An arginine, one place from the end of the target sequence, offers a binder a positive charge, hydrogen-bond donors and a long stem to lean against. It belongs to a cupin from Pseudomonadota, at a site built from loops and strands.

Target sequence: MDTLLQTDSAWDGAPYANYPSGRPEISVLRITVPAHSVLPWHTHPMPNAGYVLSGTITVEKPDGEKRTVNAGDVLPETVGSVHRGVTGDSPVTLIVFYAGSKGMPLSQRR

Starting antibody Fv: VH: QVQLQESGPGLVAPSQSLSITCTVSGFSVSTKVMNWVRQPPGKGLEWLGMINPILEKLYNSALKSRLSISKDNSKSQVFLKMNSLHTDDTARYYCARETDEGLDYWGQGTTVTVSS VL: DIVLTQSPASLSASVGETVTITCRASGNIDNRLAWYQQKQGKSPQLLVYYASKLYDGVPSRFSGSGSGTQYSLKINSLQPDDFGSYYCQHDYGLSTFGGGTKLEIK

Predicted structure:
């Protein structure tokens, strides 16, 4: 058994707050991002974590703070902070777990 | 030399479906957010929806039940489908590329007339 | 949904004048507001993004301002080429356009 992630803080060091209130609704997405992509700025309203199945992705904030995540690693994503994903010469495939509540959007454009 | 060009049916009967193709060149459609916007004759712009590089889609909430956006990255094409047409769906339909700077390149648009 | 209300709906002005067009959002859009110019029979063209940033190649007599729910586009020293329609757009969540402002020569 290998622990891939156990944290109470996002990749930027910000502590997670409480889980969203209300009836839980778990989402698990497989996301494929093409090479040379710059995804739109957005936020998430709930704790979420992304496992990199293949490839590499860099997550960045508007102020230039960033984190590169390689295949086999898990990224604990920010809640409420504006960020985006960027890919280089290769595509990335992610499996992303969202700890949401019924009726919550998984992301919001910012 | 970024270019976008819409191609559609011109005239469509009410209650039928509309299909419009946006063909792009000068950039990769796979890496940009692509938007659809329409403009009825003599009226303002109405956002219809978008598709992003991860195939996530957003739609105008009033039209969501009738709209479908898709793309074919290998053909550099983005598609708009609208079902259950009404005469007030008559408009010029545009595709537009989105970057951090907004909708920076637009096609010339294609006019669709919904009439019996 | 957030509604953008543009005012005025139409405006007459002379070459050389300064005009201001406003866009009011029904909720906070956090400066995710763009301005477009559309000349008769042509596609819209981006002027301003993120409320106040000038798109490359746009003359400096155009400027955007505002925050929260209140935004403005100012055109200093109108030129003949500036007459046409102007639209604001937000993309905070979904997207909507304002109703437009027709700027006509006096």
């Amino acid at each position: 058994m290998d622990t891939l992630l156990q944290t109470d803080s996002a990749w930027d060091g910000a502590p997670y707050a409480n889980y969203p209130s209300g009836r839980p609704e778990i989402s698990v997405l497989r996301i494929t991002v093409p090479a040379h992509s710059v995804l739109p700025w957005h936020t998430h309203p709930m704790p979420n974590a992304g496992y990199v199945l293949s490839g590499t992705i860099t997550v960045e904030k508007p102020d230039g703070e960033k984190r590169t995540v390689n295949a086999g690693d898990v990224l604990p994503e920010t809640v409420g902070s504006v960020h985006r994903g960027v890919t280089g010469d290769s595509p990335v495939t992610l499996i992303v777990f969202y700890a949401g509540s019924k009726g919550m959007p998984l992301s919001q454009r910012r | 030399q970024v270019q976008l060009q819409e191609s559609g049916p011109g005239l469509v009967a009410p209650s039928q479906s509309l299909s419009i193709t946006c063909t792009v060149s000068g950039f990769s459609v796979s890496t940009k957010v692509m938007n659809w916007v329409r403009q009825p004759p003599g009226k303002g712009l109405e956002w219809l929806g978008m598709i992003n590089p991860i195939l996530e889609k957003l739609y105008n909430s009033a039209l969501k039940s009738r709209l479908s956006i898709s793309k074919d990255n290998s053909k550099s094409q983005v598609f708009l489908k609208m079902n259950s047409l009404h005469t007030d769906d008559t408009a010029r339909y545009y595709c537009a590329r989105e970057t951090d700077e907004g909708l920076d390149y637009w096609g010339q648009g294609t006019t669709v007339t919904v009439s019996s | 949904d957030i509604v953008l209300t543009q005012s005025p709906a139409s405006l007459s002005a002379s070459v050389g004048e300064t005009v201001t067009i406003t866009c009011r959002a029904s909720g906070n859009i956090d400066n995710r507001l763009a301005w477009y110019q559309q000349k008769q029979g042509k596609s819209p063209q981006l002027l301003v993004y993120y409320a106040s940033k000038l798109y490359d190649g746009v003359p400096s007599r155009f400027s955007g301002s505002g925050s929260g729910t209140q935004y403005s586009l100012k055109i200093n020293s109108l030129q003949p080429d500036d007459f046409g329609s102007y639209y604001c757009q937000h993309d905070y969540g979904l997207s909507t356009f304002g109703g437009g402002t027709k700027l006509e020569i006096k």

All structures and binding outcomes here come from computed models of the complex, not from measurement. Numbering is sequential along each chain. Binder residues are marked VH or VL, and unmarked residues are the target's. Each mutant is made from, and compared with, the best design so far, called the template.

Problem: How would binding shift if the binder took on VH I54L, VL D91Q and VL G93Q?

Solution: It would likely weaken, so the template stays. In CDR-H2, VH I54 rests against I31, V33 and L39, whereas leucine meets L29 and I31 in a shifted pose. In CDR-L3, VL Q93 lacks the glycine's backbone hydrogen bond to R109, and VL position 91 only grazes that arginine either way. Contacts with P34, H36 and R110 disappear, and new ones, including a hydrogen bond from VH E56 to the L106 backbone, apparently fail to compensate. No single replacement can be blamed.

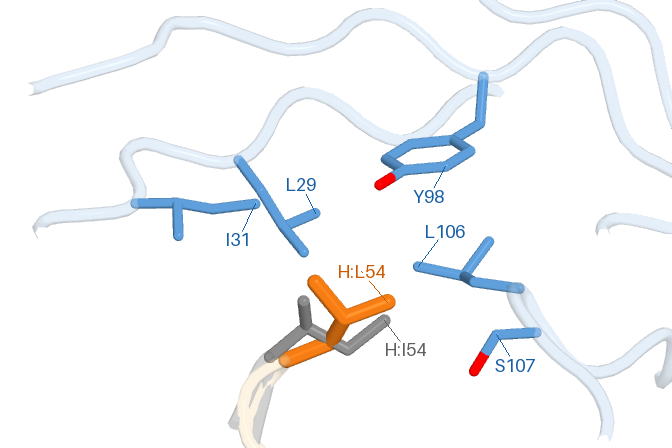
VH I54L near target L29, I31 and L106, with the old binder laid onto the new pose, the old side chain gray, the new one orange and target residues blue. In every panel, a dashed line is a polar contact in that particular model; a bond that most other predictions lack is treated as absent in the text.

Problem: Is the VH M50I mutant worth pursuing for binding?

Solution: Yes, it is predicted to bind better, and it becomes the template. This CDR-H2 residue lies against R109 as either methionine or the shorter, branched isoleucine, so the contacts do not explain the gain.

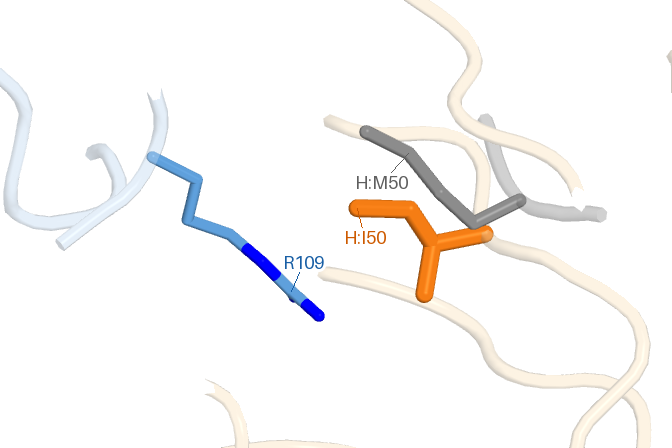
VH M50I beside target R109.

Problem: Would VH T31S with VH I50M be a gain or a loss for binding?

Solution: A predicted gain, and both are carried forward. In CDR-H1, VH T31 touches H36, while the smaller serine touches S37, and VH P53 gains contact with P34 and S37. The restored methionine still meets R109. This mutant differs from the start only by VH T31S, so serine appears helpful in itself, perhaps because shedding a methyl group lets the target loop settle closer.

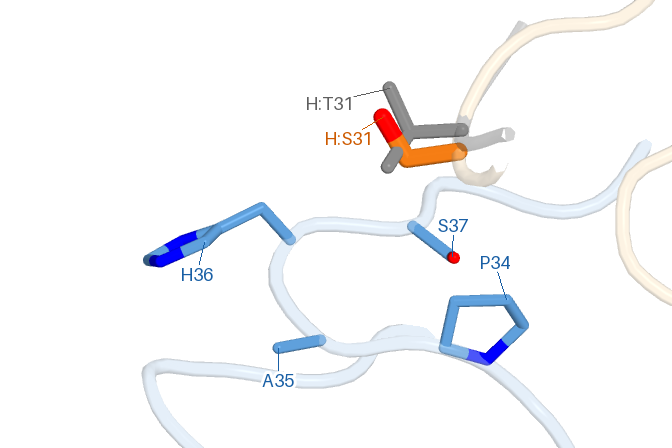
VH T31S beside target P34, A35, H36 and S37.

Problem: Would you expect VH S31L with VL R32M to loosen the binder's hold?

Solution: Yes, the modelled hold loosens greatly, and neither is kept. Leucine reaches H36 as well as S37, but VH S30 loses P34, and VH P53 loses P34 and S37. In CDR-L1, methionine still lies against R110 but cannot make the arginine's hydrogen bond to its backbone, although VL Y50 gains a bond to R110. Crowding at the loop and the lost backbone bond could both contribute.

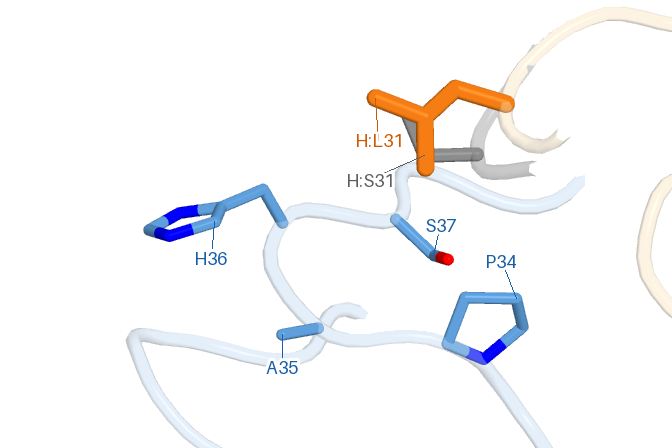
VH S31L beside target P34, A35, H36 and S37.

Problem: How would binding shift with VH N52D?

Solution: It would probably strengthen, and this mutant becomes the template. Both side chains sit against P40 from CDR-H2, so no new contact accounts for the result. A negative charge may simply suit a site bearing several arginines.

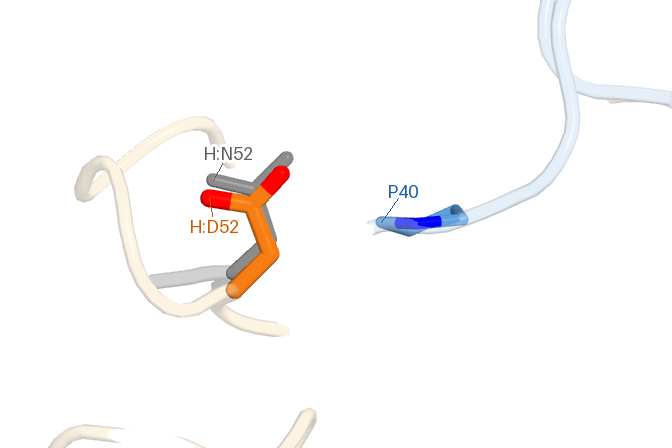
VH N52D beside target P40.

Problem: Is the mutant with VH S30R and VH S31E worth pursuing?

Solution: No, it is predicted to bind worse, so both serines stay. VH R30 keeps the contact with P34, while VH E31 touches H36 instead of S37. Neither long, charged side chain finds a salt bridge, which may make them costly to place against this loop.

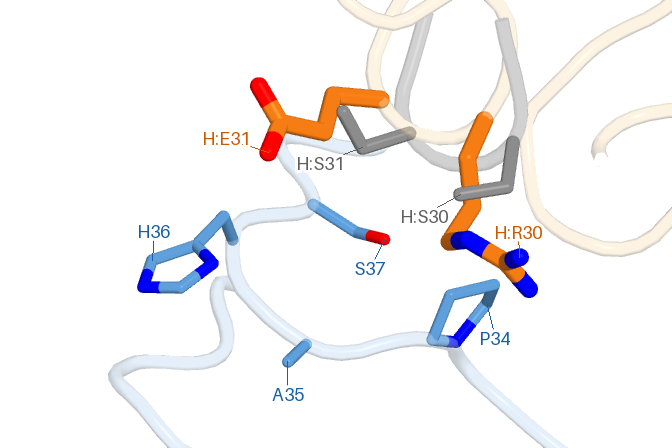
VH S30R and VH S31E beside target P34, H36 and S37.

Problem: Would VL D91G be a gain or a loss for binding?

Solution: Neither one, by prediction, and the template is unchanged. Aspartate and glycine alike only brush R109 and R110, suggesting that this CDR-L3 side chain contributes little here.

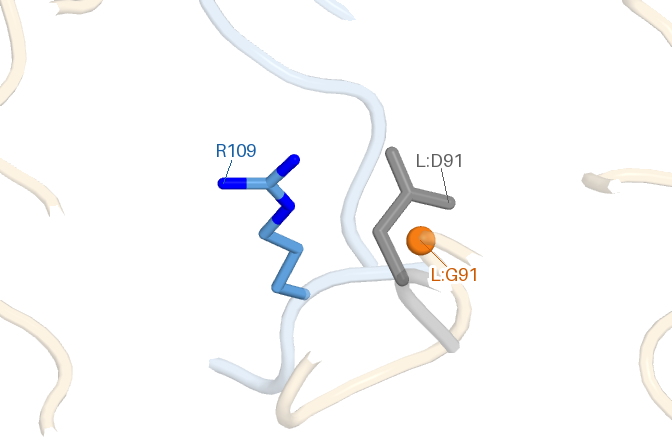
VL D91G near target R109.

Problem: Would you expect VH K32N, VH M50Q and VH L55E together to loosen the hold?

Solution: No, they are predicted to tighten it, and all three enter the template. Where methionine merely leans on R109, the glutamine amide forms a hydrogen bond. R109 also changes salt-bridge partner, from VH E98 in CDR-H3 to VH D52. VH positions 32 and 55 make no lasting target contact before or after, though both replacements make the binder more negative. Polar partners for R109 are a plausible explanation, but the three effects cannot be separated.

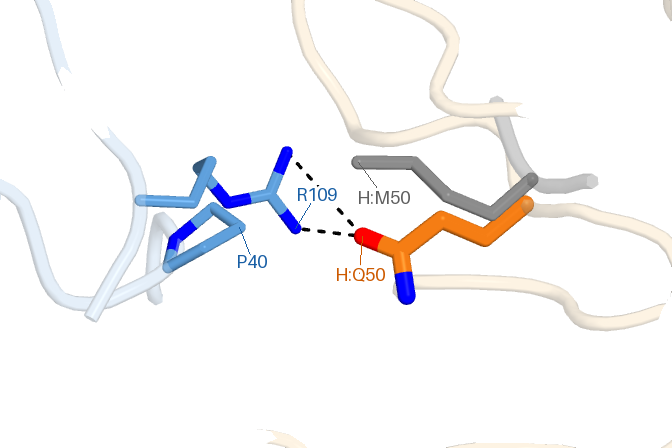
VH M50Q beside target P40 and R109.

Problem: How would binding shift if the binder took on VH S31N and VH D52N?

Solution: It would likely weaken, and the pair is dropped. In the template, VH S31 now hydrogen-bonds to the H36 backbone; asparagine keeps that bond and adds one to the A35 backbone. VH N52 still touches P40 but loses the salt bridge to R109, which pairs with VH E98 and VL D91 instead. Given the earlier result for VH N52D, removing that charge is a reasonable suspect, though it is not isolated here.

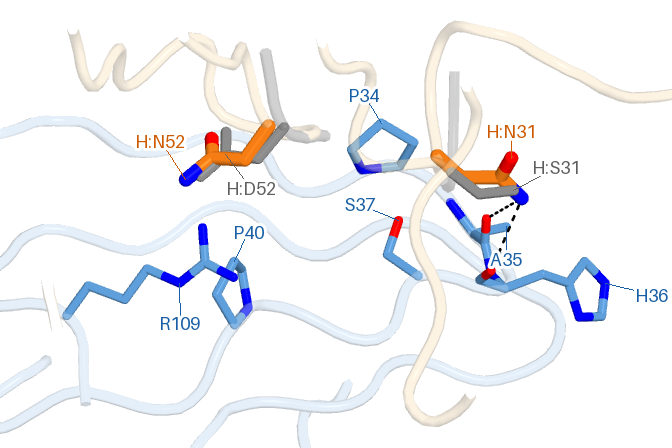
VH S31N and VH D52N with target A35, H36, P40 and R109.

Problem: Is the mutant with VH V33I and VH P53A worth pursuing?

Solution: No, its computed binding is worse, and the template stands. In CDR-H1, isoleucine meets P40 just as valine does. In CDR-H2, the proline ring fits against P34, S37 and L39, which alanine scarcely reaches. That lost packing is the likelier cause, although the larger isoleucine may share the blame.

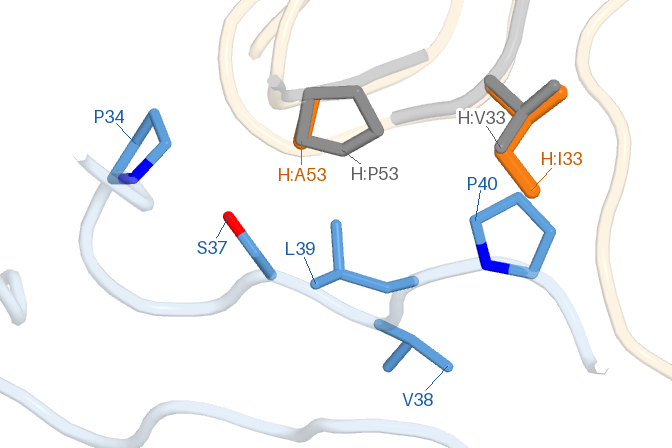
VH V33I and VH P53A with target P34, S37, L39 and P40.

Problem: Would VL R32K be a gain or a loss for binding?

Solution: Neither is expected, so arginine stays. Lysine, also long and positive, preserves both the packing against R110 and the hydrogen bond to its backbone. The bond from VH S31 to H36 drops out without an evident penalty.

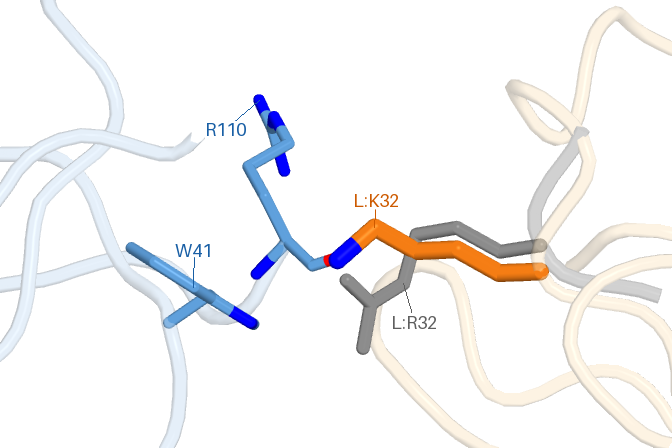
VL R32K with target W41 and R110.

Problem: Would you expect VH S31T to loosen the hold?

Solution: Yes, it loosens in the model, and serine is retained. Threonine still touches H36 and S37 but lacks the hydrogen bond to the H36 backbone. VH S30 also parts from P34, and VH P53 from S37. The extra methyl group probably disturbs the fit along this loop, in line with the earlier gain for serine.

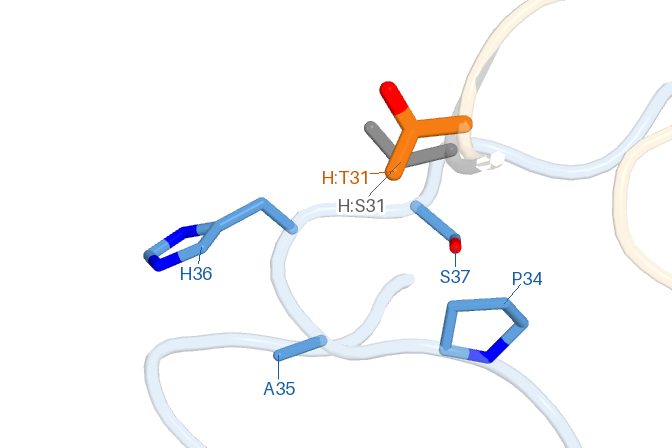
VH S31T beside target P34, A35, H36 and S37.

Problem: How would binding shift with VH L58M?

Solution: It would probably not shift, and leucine remains. Either side chain gives R109 a nonpolar surface in CDR-H2. The bond from VH S31 to the H36 backbone disappears again, suggesting that losing it alone costs little.

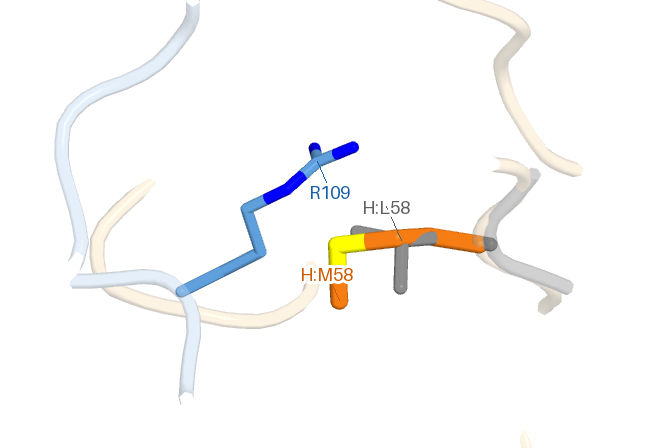
VH L58M beside target R109.

Problem: Is the VH I54Y mutant worth pursuing for binding?

Solution: No, it is predicted to bind far worse and is set aside. Isoleucine fits the hydrophobic patch of I31, V33 and L39. The tyrosine mutant cannot be placed reliably on the target, so its contacts are unknown. Its large ring and polar tip may not fit that patch.

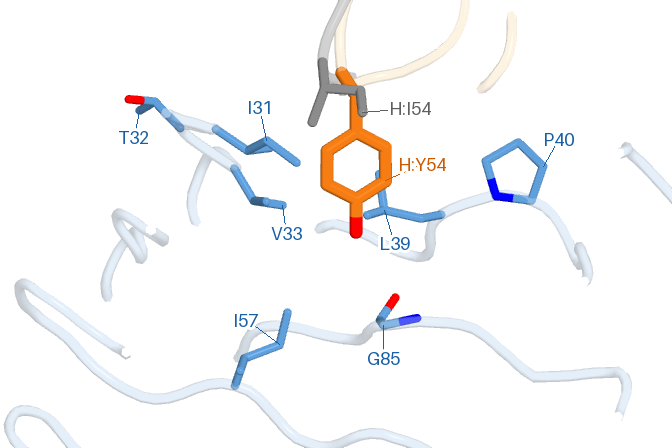
VH I54Y laid onto the template's pose, near target I31, V33 and L39.

Problem: Would VH P53T be a gain or a loss for binding?

Solution: A large predicted loss, so proline stays. Threonine only skims P34 and L39 and no longer meets S37. VH S31 loses its bond to H36 and its contact with S37, and VH I54 loses L39. Proline may both fill this space and hold CDR-H2 in shape, which would also fit the alanine-bearing mutant.

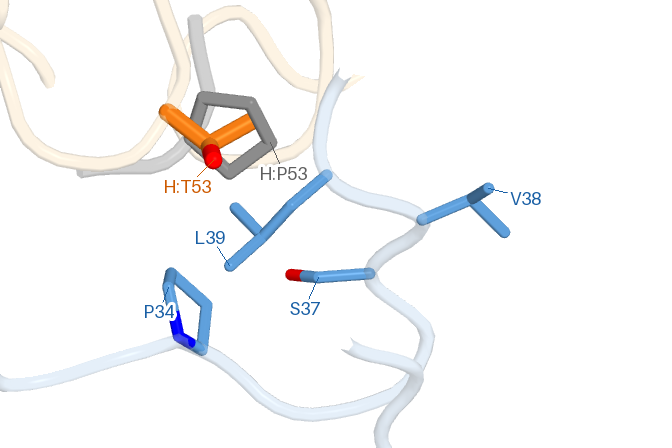
VH P53T beside target P34, S37, V38 and L39.

The best design overall carries VH T31S, K32N, M50Q, N52D and L55E, with VL unchanged. It is predicted to bind far better than the start, and its interface is modelled with confidence.

Final sequence: VH: QVQLQESGPGLVAPSQSLSITCTVSGFSVSSNVMNWVRQPPGKGLEWLGQIDPIEEKLYNSALKSRLSISKDNSKSQVFLKMNSLHTDDTARYYCARETDEGLDYWGQGTTVTVSS VL: DIVLTQSPASLSASVGETVTITCRASGNIDNRLAWYQQKQGKSPQLLVYYASKLYDGVPSRFSGSGSGTQYSLKINSLQPDDFGSYYCQHDYGLSTFGGGTKLEIK

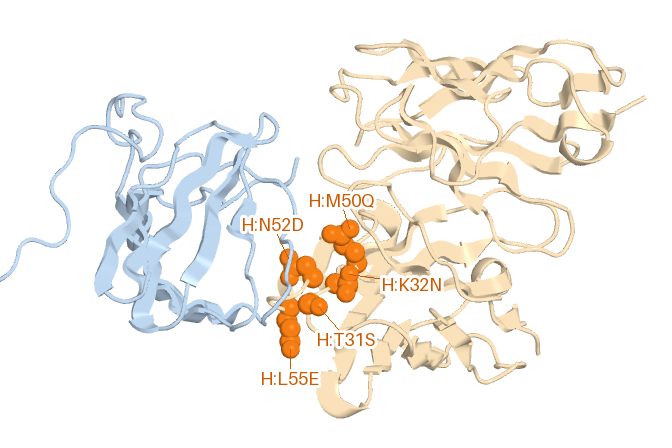
The whole final complex, with the target pale blue, the binder pale orange and side chains that differ from the start as orange spheres.

The predictions favor a binder that surrounds R109 with complementary partners: an acid at VH 52, a hydrogen-bonding glutamine at VH 50 (tested only alongside other replacements), leucine or methionine at VH 58, and the backbone of VL G93. Next door, R110 is held by VL Y92 and a long, positive hydrogen-bond donor at VL 32, while VH D100 pairs with R84.

Along the stretch from I31 to P40, they favor a close fit: small serines at VH 30 and 31, valine at VH 33, proline at VH 53 and isoleucine at VH 54 on the hydrophobic patch. They argue against enlarging VH 31, giving up the proline at VH 53, putting tyrosine at VH 54 or removing the charge at VH 52.